# Side-chain edits in a minibinder against a Pseudomonas aeruginosa protein

The site on this integrating conjugative element protein from Pseudomonas aeruginosa posed a problem of mixed chemistry. Nonpolar side chains lay among proline-rich loops and arginines, so a binder had to cover greasy surface while leaving charged groups paired or solvated.

Target sequence: PTPRVPATPADQAAMLPLRSSKLPPGTVARRVTEAPGLRPFAVLGADDASRVWLQRRAAALRERGAVGLVVNVETAQSLARLRALVPGVPLAPVAGDDLADRLGLRHYPALITATGIEQ

Starting minibinder, 88 residues: SGKYFKNSEADAAVLISPYFLDFMEETGGKMTPKELLEKLKKAYKKDPKSRLFAIYMAEGALEELEKSDDPEDKKVAKEYREFLKKIE

In silico complex, binder last:
Amino acid sequence: PTPRVPATPADQAAMLPLRSSKLPPGTVARRVTEAPGLRPFAVLGADDASRVWLQRRAAALRERGAVGLVVNVETAQSLARLRALVPGVPLAPVAGDDLADRLGLRHYPALITATGIEQ
Amino acid sequence: SGKYFKNSEADAAVLISPYFLDFMEETGGKMTPKELLEKLKKAYKKDPKSRLFAIYMAEGALEELEKSDDPEDKKVAKEYREFLKKIE
């Protein structure tokens, strides 16, 4: 089935706990892409590494207009805590296994841009 | 302008759509702006979601092209503006 971005708080809560078993946290190697038109987006979870990564990059993500896809998160409270770390950077809960397979992304956190994938 | 894609949820929906995922899988994430435009011209007519995908990618590519001083990029940017005017 095609993954969906839930539109309402009730729809988002219905996705939780959201687990993407093919896409665990870990190290992401830098990879060059050439994808004109792709606006930057982050892939992350609710783990400590994702939170630290997100905080370090919050200003850059805001400046670039990036959105974040949260692919592993257990509760609405955890999602809200992530959102509080990066006001102005929209975060959406998204099932990540199909995205991981098709992008060839094995781990998060990662930033995907028109020119590359990087941690 | 890009008014269709200032909504963060709409942006995320495009990024996880079958059209975006097929694009990334088929191209390996590597394609020139002119090659992309030729694919978008073929794709946008299939259904309303493929039209949204085409607008999303074209607006992003146009934004990058407009940053360039290269005459070839300016020519391709004009093609993108004409395409967007046609399908928006």
């Amino acid at each position: 089935p095609t993954p969906r971005v839930p539109a309402t708080p009730a729809d988002q809560a219905a996705m939780l706990p959201l687990r993407s078993s093919k896409l665990p946290p870990g190290t992401v190697a830098r990879r060059v892409t050439e994808a004109p038109g792709l606006r930057p987006f982050a892939v992350l979870g609710a783990d400590d590494a994702s939170r630290v990564w997100l905080q370090r990059r919050a200003a850059a993500l805001r400046e670039r207009g990036a959105v974040g896809l949260v692919v592993n998160v257990e509760t609405a409270q955890s999602l809200a805590r992530l959102r509080a770390l990066v006001p102005g950077v929209p975060l959406a809960p998204v099932a990540g296994d199909d995205l991981a397979d098709r992008l060839g992304l094995r781990h998060y956190p990662a930033l995907i841009t028109a020119t590359g994938i990087e941690q | 302008s890009g008014k269709y894609f200032k909504n963060s949820e709409a942006d995320a929906a495009v990024l996880i759509s079958p059209y975006f995922l097929d694009f990334m899988e088929e191209t390996g994430g590597k394609m020139t702006p002119k090659e992309l435009l030729e694919k978008l011209k073929k794709a946008y007519k299939k259904d309303p979601k493929s039209r949204l995908f085409a607008i999303y990618m074209a607006e992003g590519a146009l934004e990058e092209l407009e940053k360039s001083d290269d005459p070839e990029d300016k020519k391709v940017a004009k093609e993108y503006r004409e395409f967007l005017k046609k399908i928006e």

All structures and changes in binding were computed, and none was checked by experiment. Each design was made from and compared with the baseline, the best design up to that point.

## S8→F/M57→S

Binder S8, in helix 1, rested against target P90, and M57, in helix 4, against target G37. The predicted effect was negative. No reliable binding arrangement emerged, so new contacts could not be assigned. Crowding by the phenyl ring or loss of methionine packing could have been responsible.

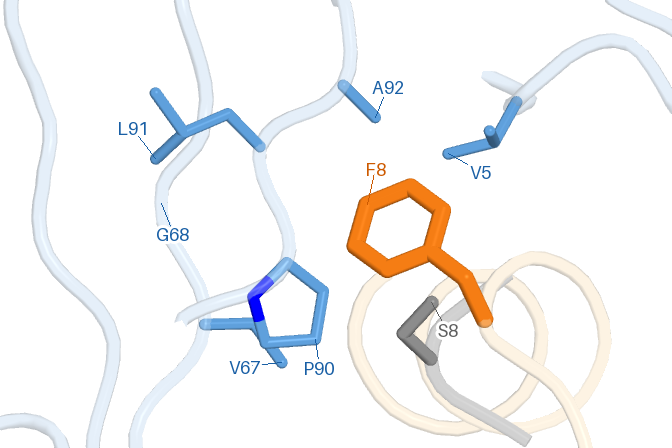
S8→F near target V67, P90 and A92, with the old side chain gray, the new one orange and target residues blue. The close-ups each come from a single predicted structure, whose polar contacts are dashed; the text counts only contacts that most of the models share.

## D22→Y

In helix 2, binder D22 formed a salt bridge with target R102. Tyrosine was predicted to destabilize the complex. The binder could not be placed with confidence, but a bulky neutral ring probably suited the arginine less well than a carboxylate.

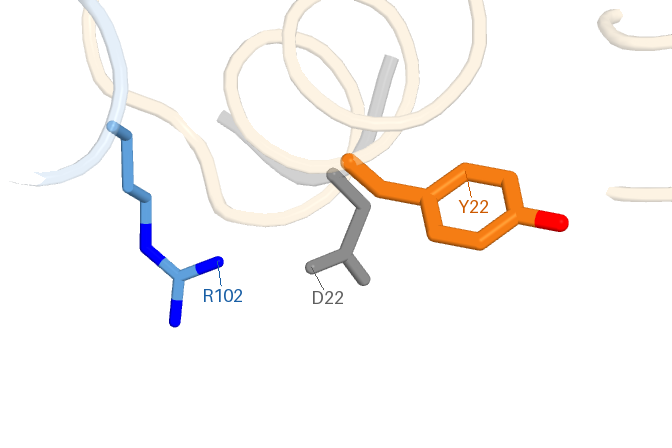
D22→Y beside target R102.

## S8→A/D11→E

Binder S8 contacted target P90, while D11 made a salt bridge with target R39. The modelled interface improved greatly, and this design became the baseline. A8 nestled among target V67, P90, L91 and A92, and E11 lay against V67 instead of pairing with R39. Binder E9, L15 and S17 gained contacts with target A92, L69 and P3, respectively. Alanine plausibly suited its nonpolar surroundings better than serine, although neither edit was tested alone.

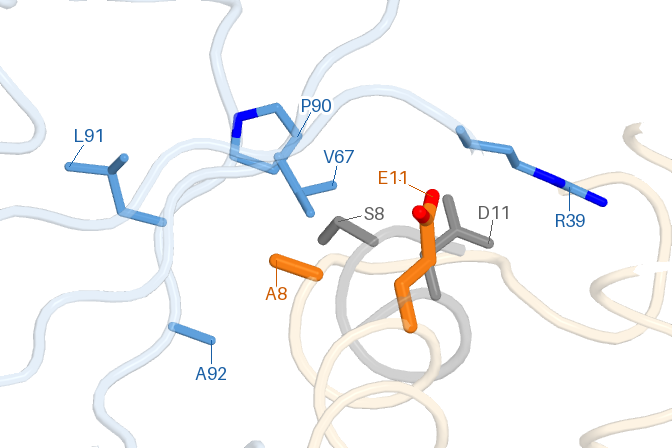
S8→A/D11→E with target R39, V67, P90, L91 and A92.

## M24→Q

Binder M24, in helix 2, lay against target L38 and L103. With glutamine, the predicted effect was strongly negative, and the model gave no dependable placement. In this sequence background, a polar amide may have been a poor substitute for methionine beside the leucines.

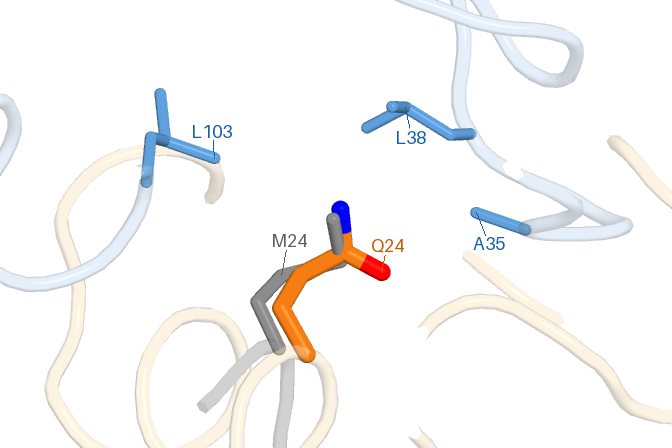
M24→Q near target A35, L38 and L103.

## A13→D/G60→E

Binder A13, in helix 1, grazed target P3, R4 and V5, while G60, in helix 4, lightly touched target G37 and R39. The modelled interface deteriorated sharply. No trustworthy structure resulted. Despite the nearby arginines, either carboxylate might have been buried without a partner, or glutamate might have lacked room.

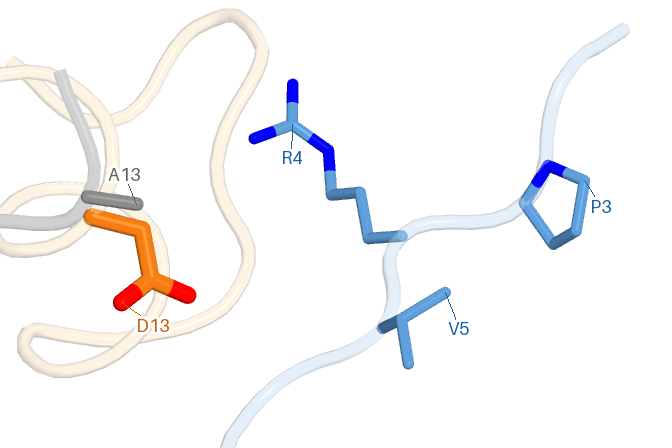
A13→D beside target P3, R4 and V5.

## A12→L/E25→D

Binder A12 sat against target V5, and E25 leaned on target R102 and formed a salt bridge with it. The pair was predicted to destabilize the complex severely, and its geometry remained uncertain. Leucine may have overfilled the space under helix 1, or the shorter aspartate may have fallen short of the arginine.

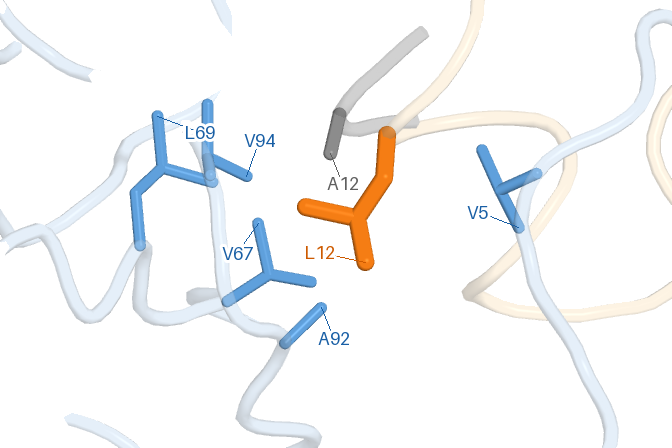
A12→L among target V5, V67, L69, A92 and V94.

## A8→L/P33→N

Binder A8 contacted target V67, P90, L91 and A92, and P33, in helix 3, met target P36. A large negative effect was predicted. L8 kept the same neighbours, but N33 only brushed P36, and binder E9 lost its salt bridge with target R83 and its contact with A92. Leucine may have nudged helix 1 outward, though weaker packing at P36 could also have mattered.

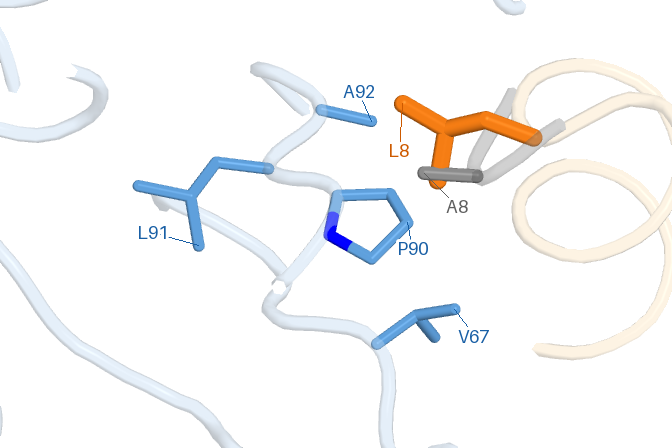
A8→L against target V67, P90, L91 and A92.

## D22→K/G60→Q

Binder D22 paired with target R102, and G60 lay at the fringe of target G37 and R39. The modelled interface deteriorated markedly, with no credible arrangement to inspect. Lysine would be expected to repel R102, while glutamine, like glutamate earlier, may have been too large for the glycine position.

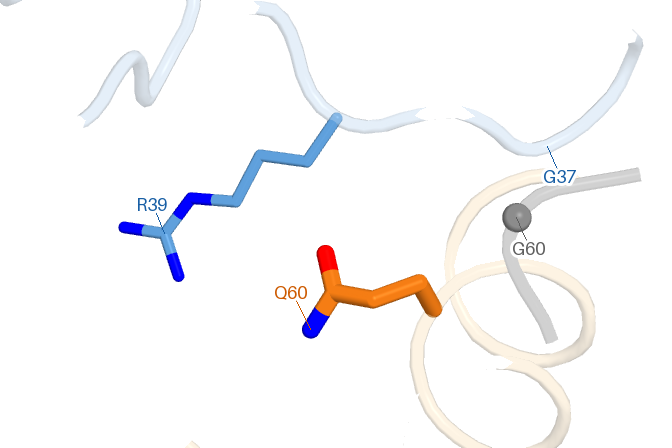
G60→Q near target G37 and R39.

## I16→Y/A61→N

Binder I16, in helix 1, touched target P3, and A61, in helix 4, touched target P36. The predicted effect was strongly negative. The new contacts could not be established. Both edits brought larger, more polar groups toward proline rings, and either might have disrupted close packing.

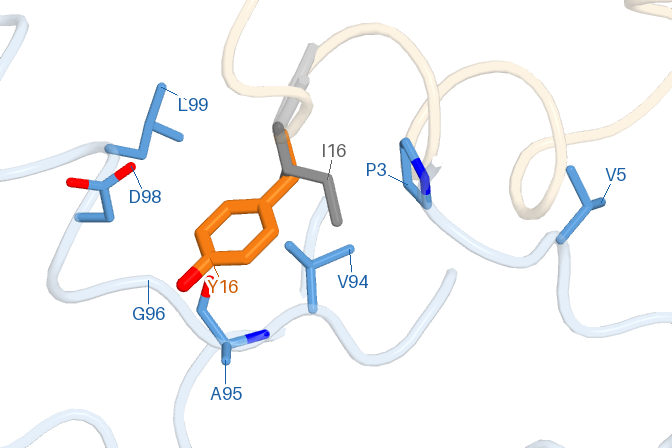
I16→Y with target P3, V5, V94 and L99.

## L15→K/K49→F

Binder L15 pressed against target F41 and L69, whereas K49, in helix 4, scarcely reached target P1 and T2. These edits were predicted to destabilize the complex greatly. Without a reliable structure the cause stayed open, but placing a lysine charge against hydrophobic strand residues seemed the likelier liability.

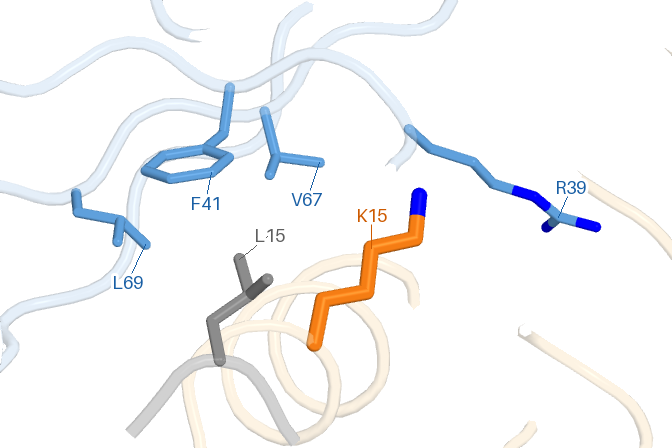
L15→K near target R39, F41, V67 and L69.

## K49→L/E59→Y

Within helix 4, binder K49 skimmed target P1 and T2, and E59 formed a salt bridge with target R39. The modelled interface deteriorated substantially. L49 made no persistent contact, Y59 hardly met R39, and the binder shifted, drawing A8 away from target V67, L91 and A92. Losing the charge pair may have loosened an anchor, although the edits were not separated.

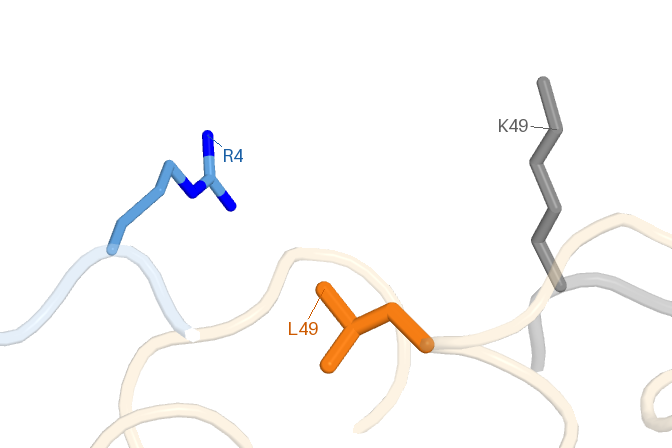
K49→L near target R4, with the old binder superimposed on the new pose.

## G2→S/M24→Q

Binder G2, in the N-terminal loop, had no consistent target contact, and M24 lay against target L38 and L103. The predicted effect was positive, and both edits entered the baseline. S2 lightly touched target R39, and Q24 grazed R102 and L103. Binder L15 exchanged target L69 for L99, F20 also reached L99, and L21 gained a backbone hydrogen bond to R102.

Because M24→Q alone had fared badly on the same baseline, serine made the difference in the glutamine's presence. Its faint contact did not explain why, though a subtle resettling of the binder was possible.

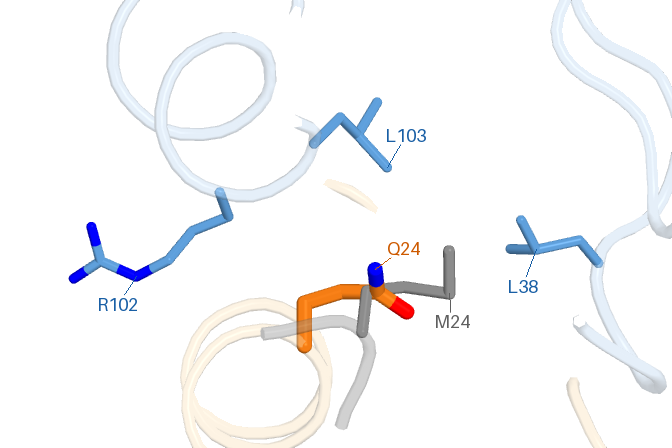
M24→Q with target L38, R102 and L103.

## E9→R/Q24→M

Binder E9 contacted target V5, A7 and A92, hydrogen-bonded to Q12 and formed a salt bridge with R83. Binder Q24 brushed target R102 and L103. Together, the edits were predicted to destabilize the complex strongly. M24 regained its packing with L38 and L103, but R9 retained only A7, and binder A8 and S17 lost target V67 and P3, respectively. The charge reversal was the more plausible cause, since arginine could not pair with R83.

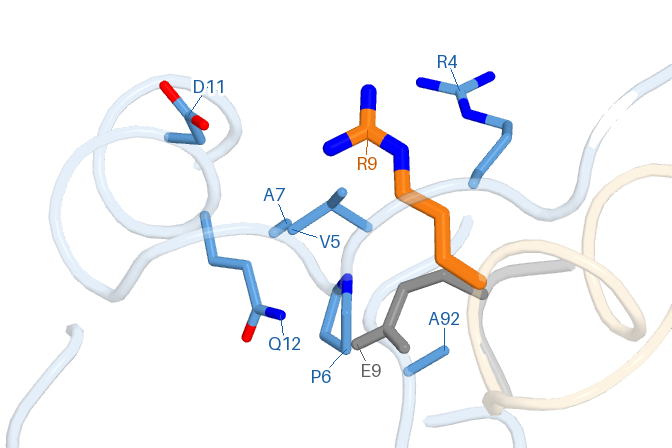
E9→R near target V5, A7, Q12 and A92.

## I16→L

In this baseline, binder I16 rested on target V94. The modelled interface deteriorated sharply with leucine. L16 still met V94, but binder L15 lost target L99, and Y56 lost its backbone hydrogen bond to target R39. Since the two side chains are isomers, branching rather than size probably governed how the binder sat.

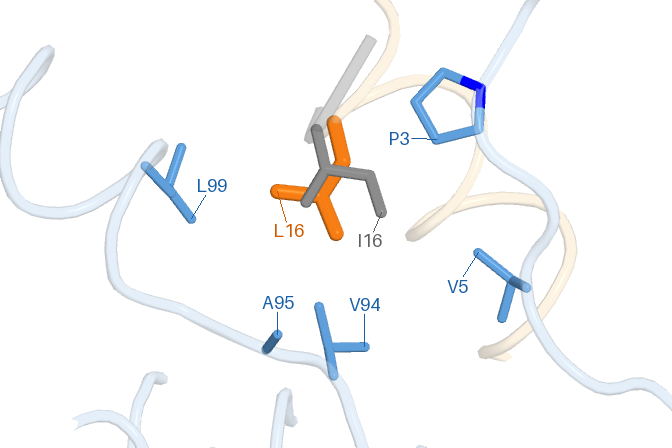
I16→L among target P3, V5, V94, A95 and L99.

## K30→V

Binder K30, in the loop between helices 2 and 3, lay against target E34. Valine was predicted to stabilize the complex and was carried forward. V30 made only glancing contact with target T33 and E34, while binder F5 gained packing against target R39. The local contacts did not explain the gain, though a branched residue may have stiffened the loop.

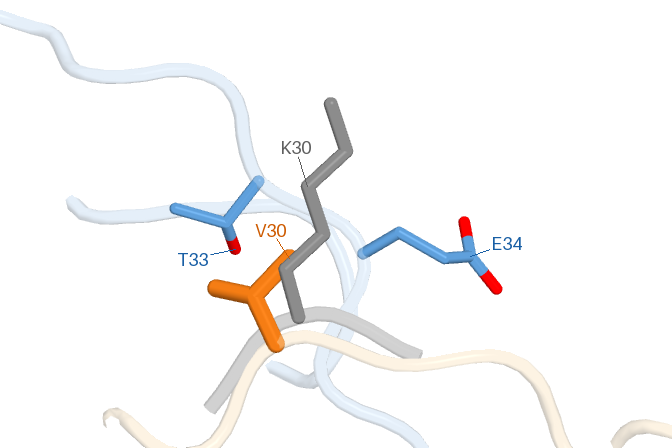
K30→V beside target T33 and E34.

## A13→K

Binder A13 now contacted target R4. The predicted effect of lysine was about neutral, and the baseline was retained. K13 lay against target V5, as did binder A12 and I16, while S17 lost target P3. These changes may have offset one another, and the position evidently had room for a long side chain.

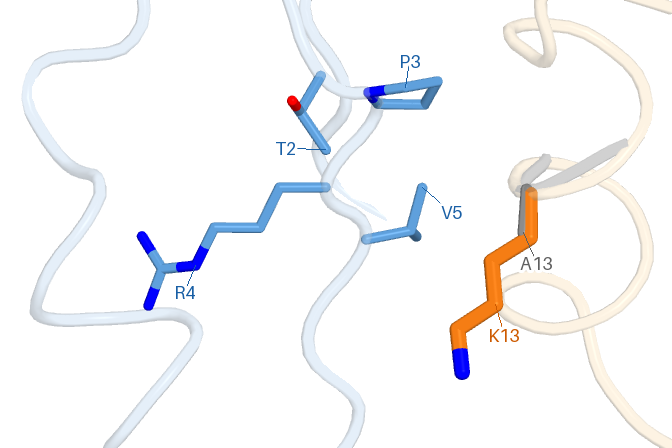
A13→K alongside target T2, P3, R4 and V5.

## G2→S/S8→A/D11→E/M24→Q/K30→V

The best design combined these five edits. Its interface was modelled with confidence, and its predicted binding was far better than that of the start.

Final sequence: SSKYFKNAEAEAAVLISPYFLDFQEETGGVMTPKELLEKLKKAYKKDPKSRLFAIYMAEGALEELEKSDDPEDKKVAKEYREFLKKIE

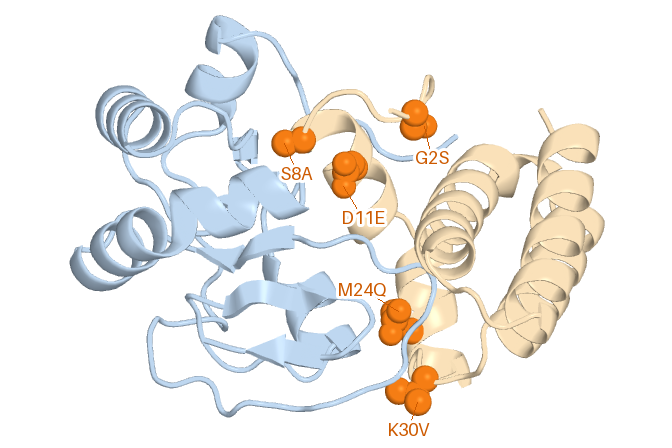
The final complex, with the target pale blue, the binder pale orange and side chains differing from the start as orange spheres.

## What the target asked of a binder

The predictions favored a closely fitted helix 1, with small, nonpolar alanine at binder position 8 against target V67 and P90 to A92, leucine at 15 against F41 and L99, and isoleucine at 16 against P3 and V94. Binder F20 extended this nonpolar surface over target L38 and L99, while P33, L36 and A61 gathered around target P36.

Around this packing, the preferred designs kept glutamates at binder positions 9, 25 and 59, facing target R83, R102 and R39, respectively. Aspartate was preferred at 22, although its salt bridge was absent from the final model. Binder L21, M31 and Y56 supplied backbone hydrogen bonds, and valine was favored over lysine at 30. Glutamate at 11 was assessed only after arriving with A8, and glutamine at 24 was favored only alongside S2.

The predictions argued most directly against leucine at 16 and tyrosine at 22. Paired edits also suggested avoiding bulk at 8, 12 and 60, charge at 15, and the removal, shortening or reversal of the glutamates that met the target's arginines.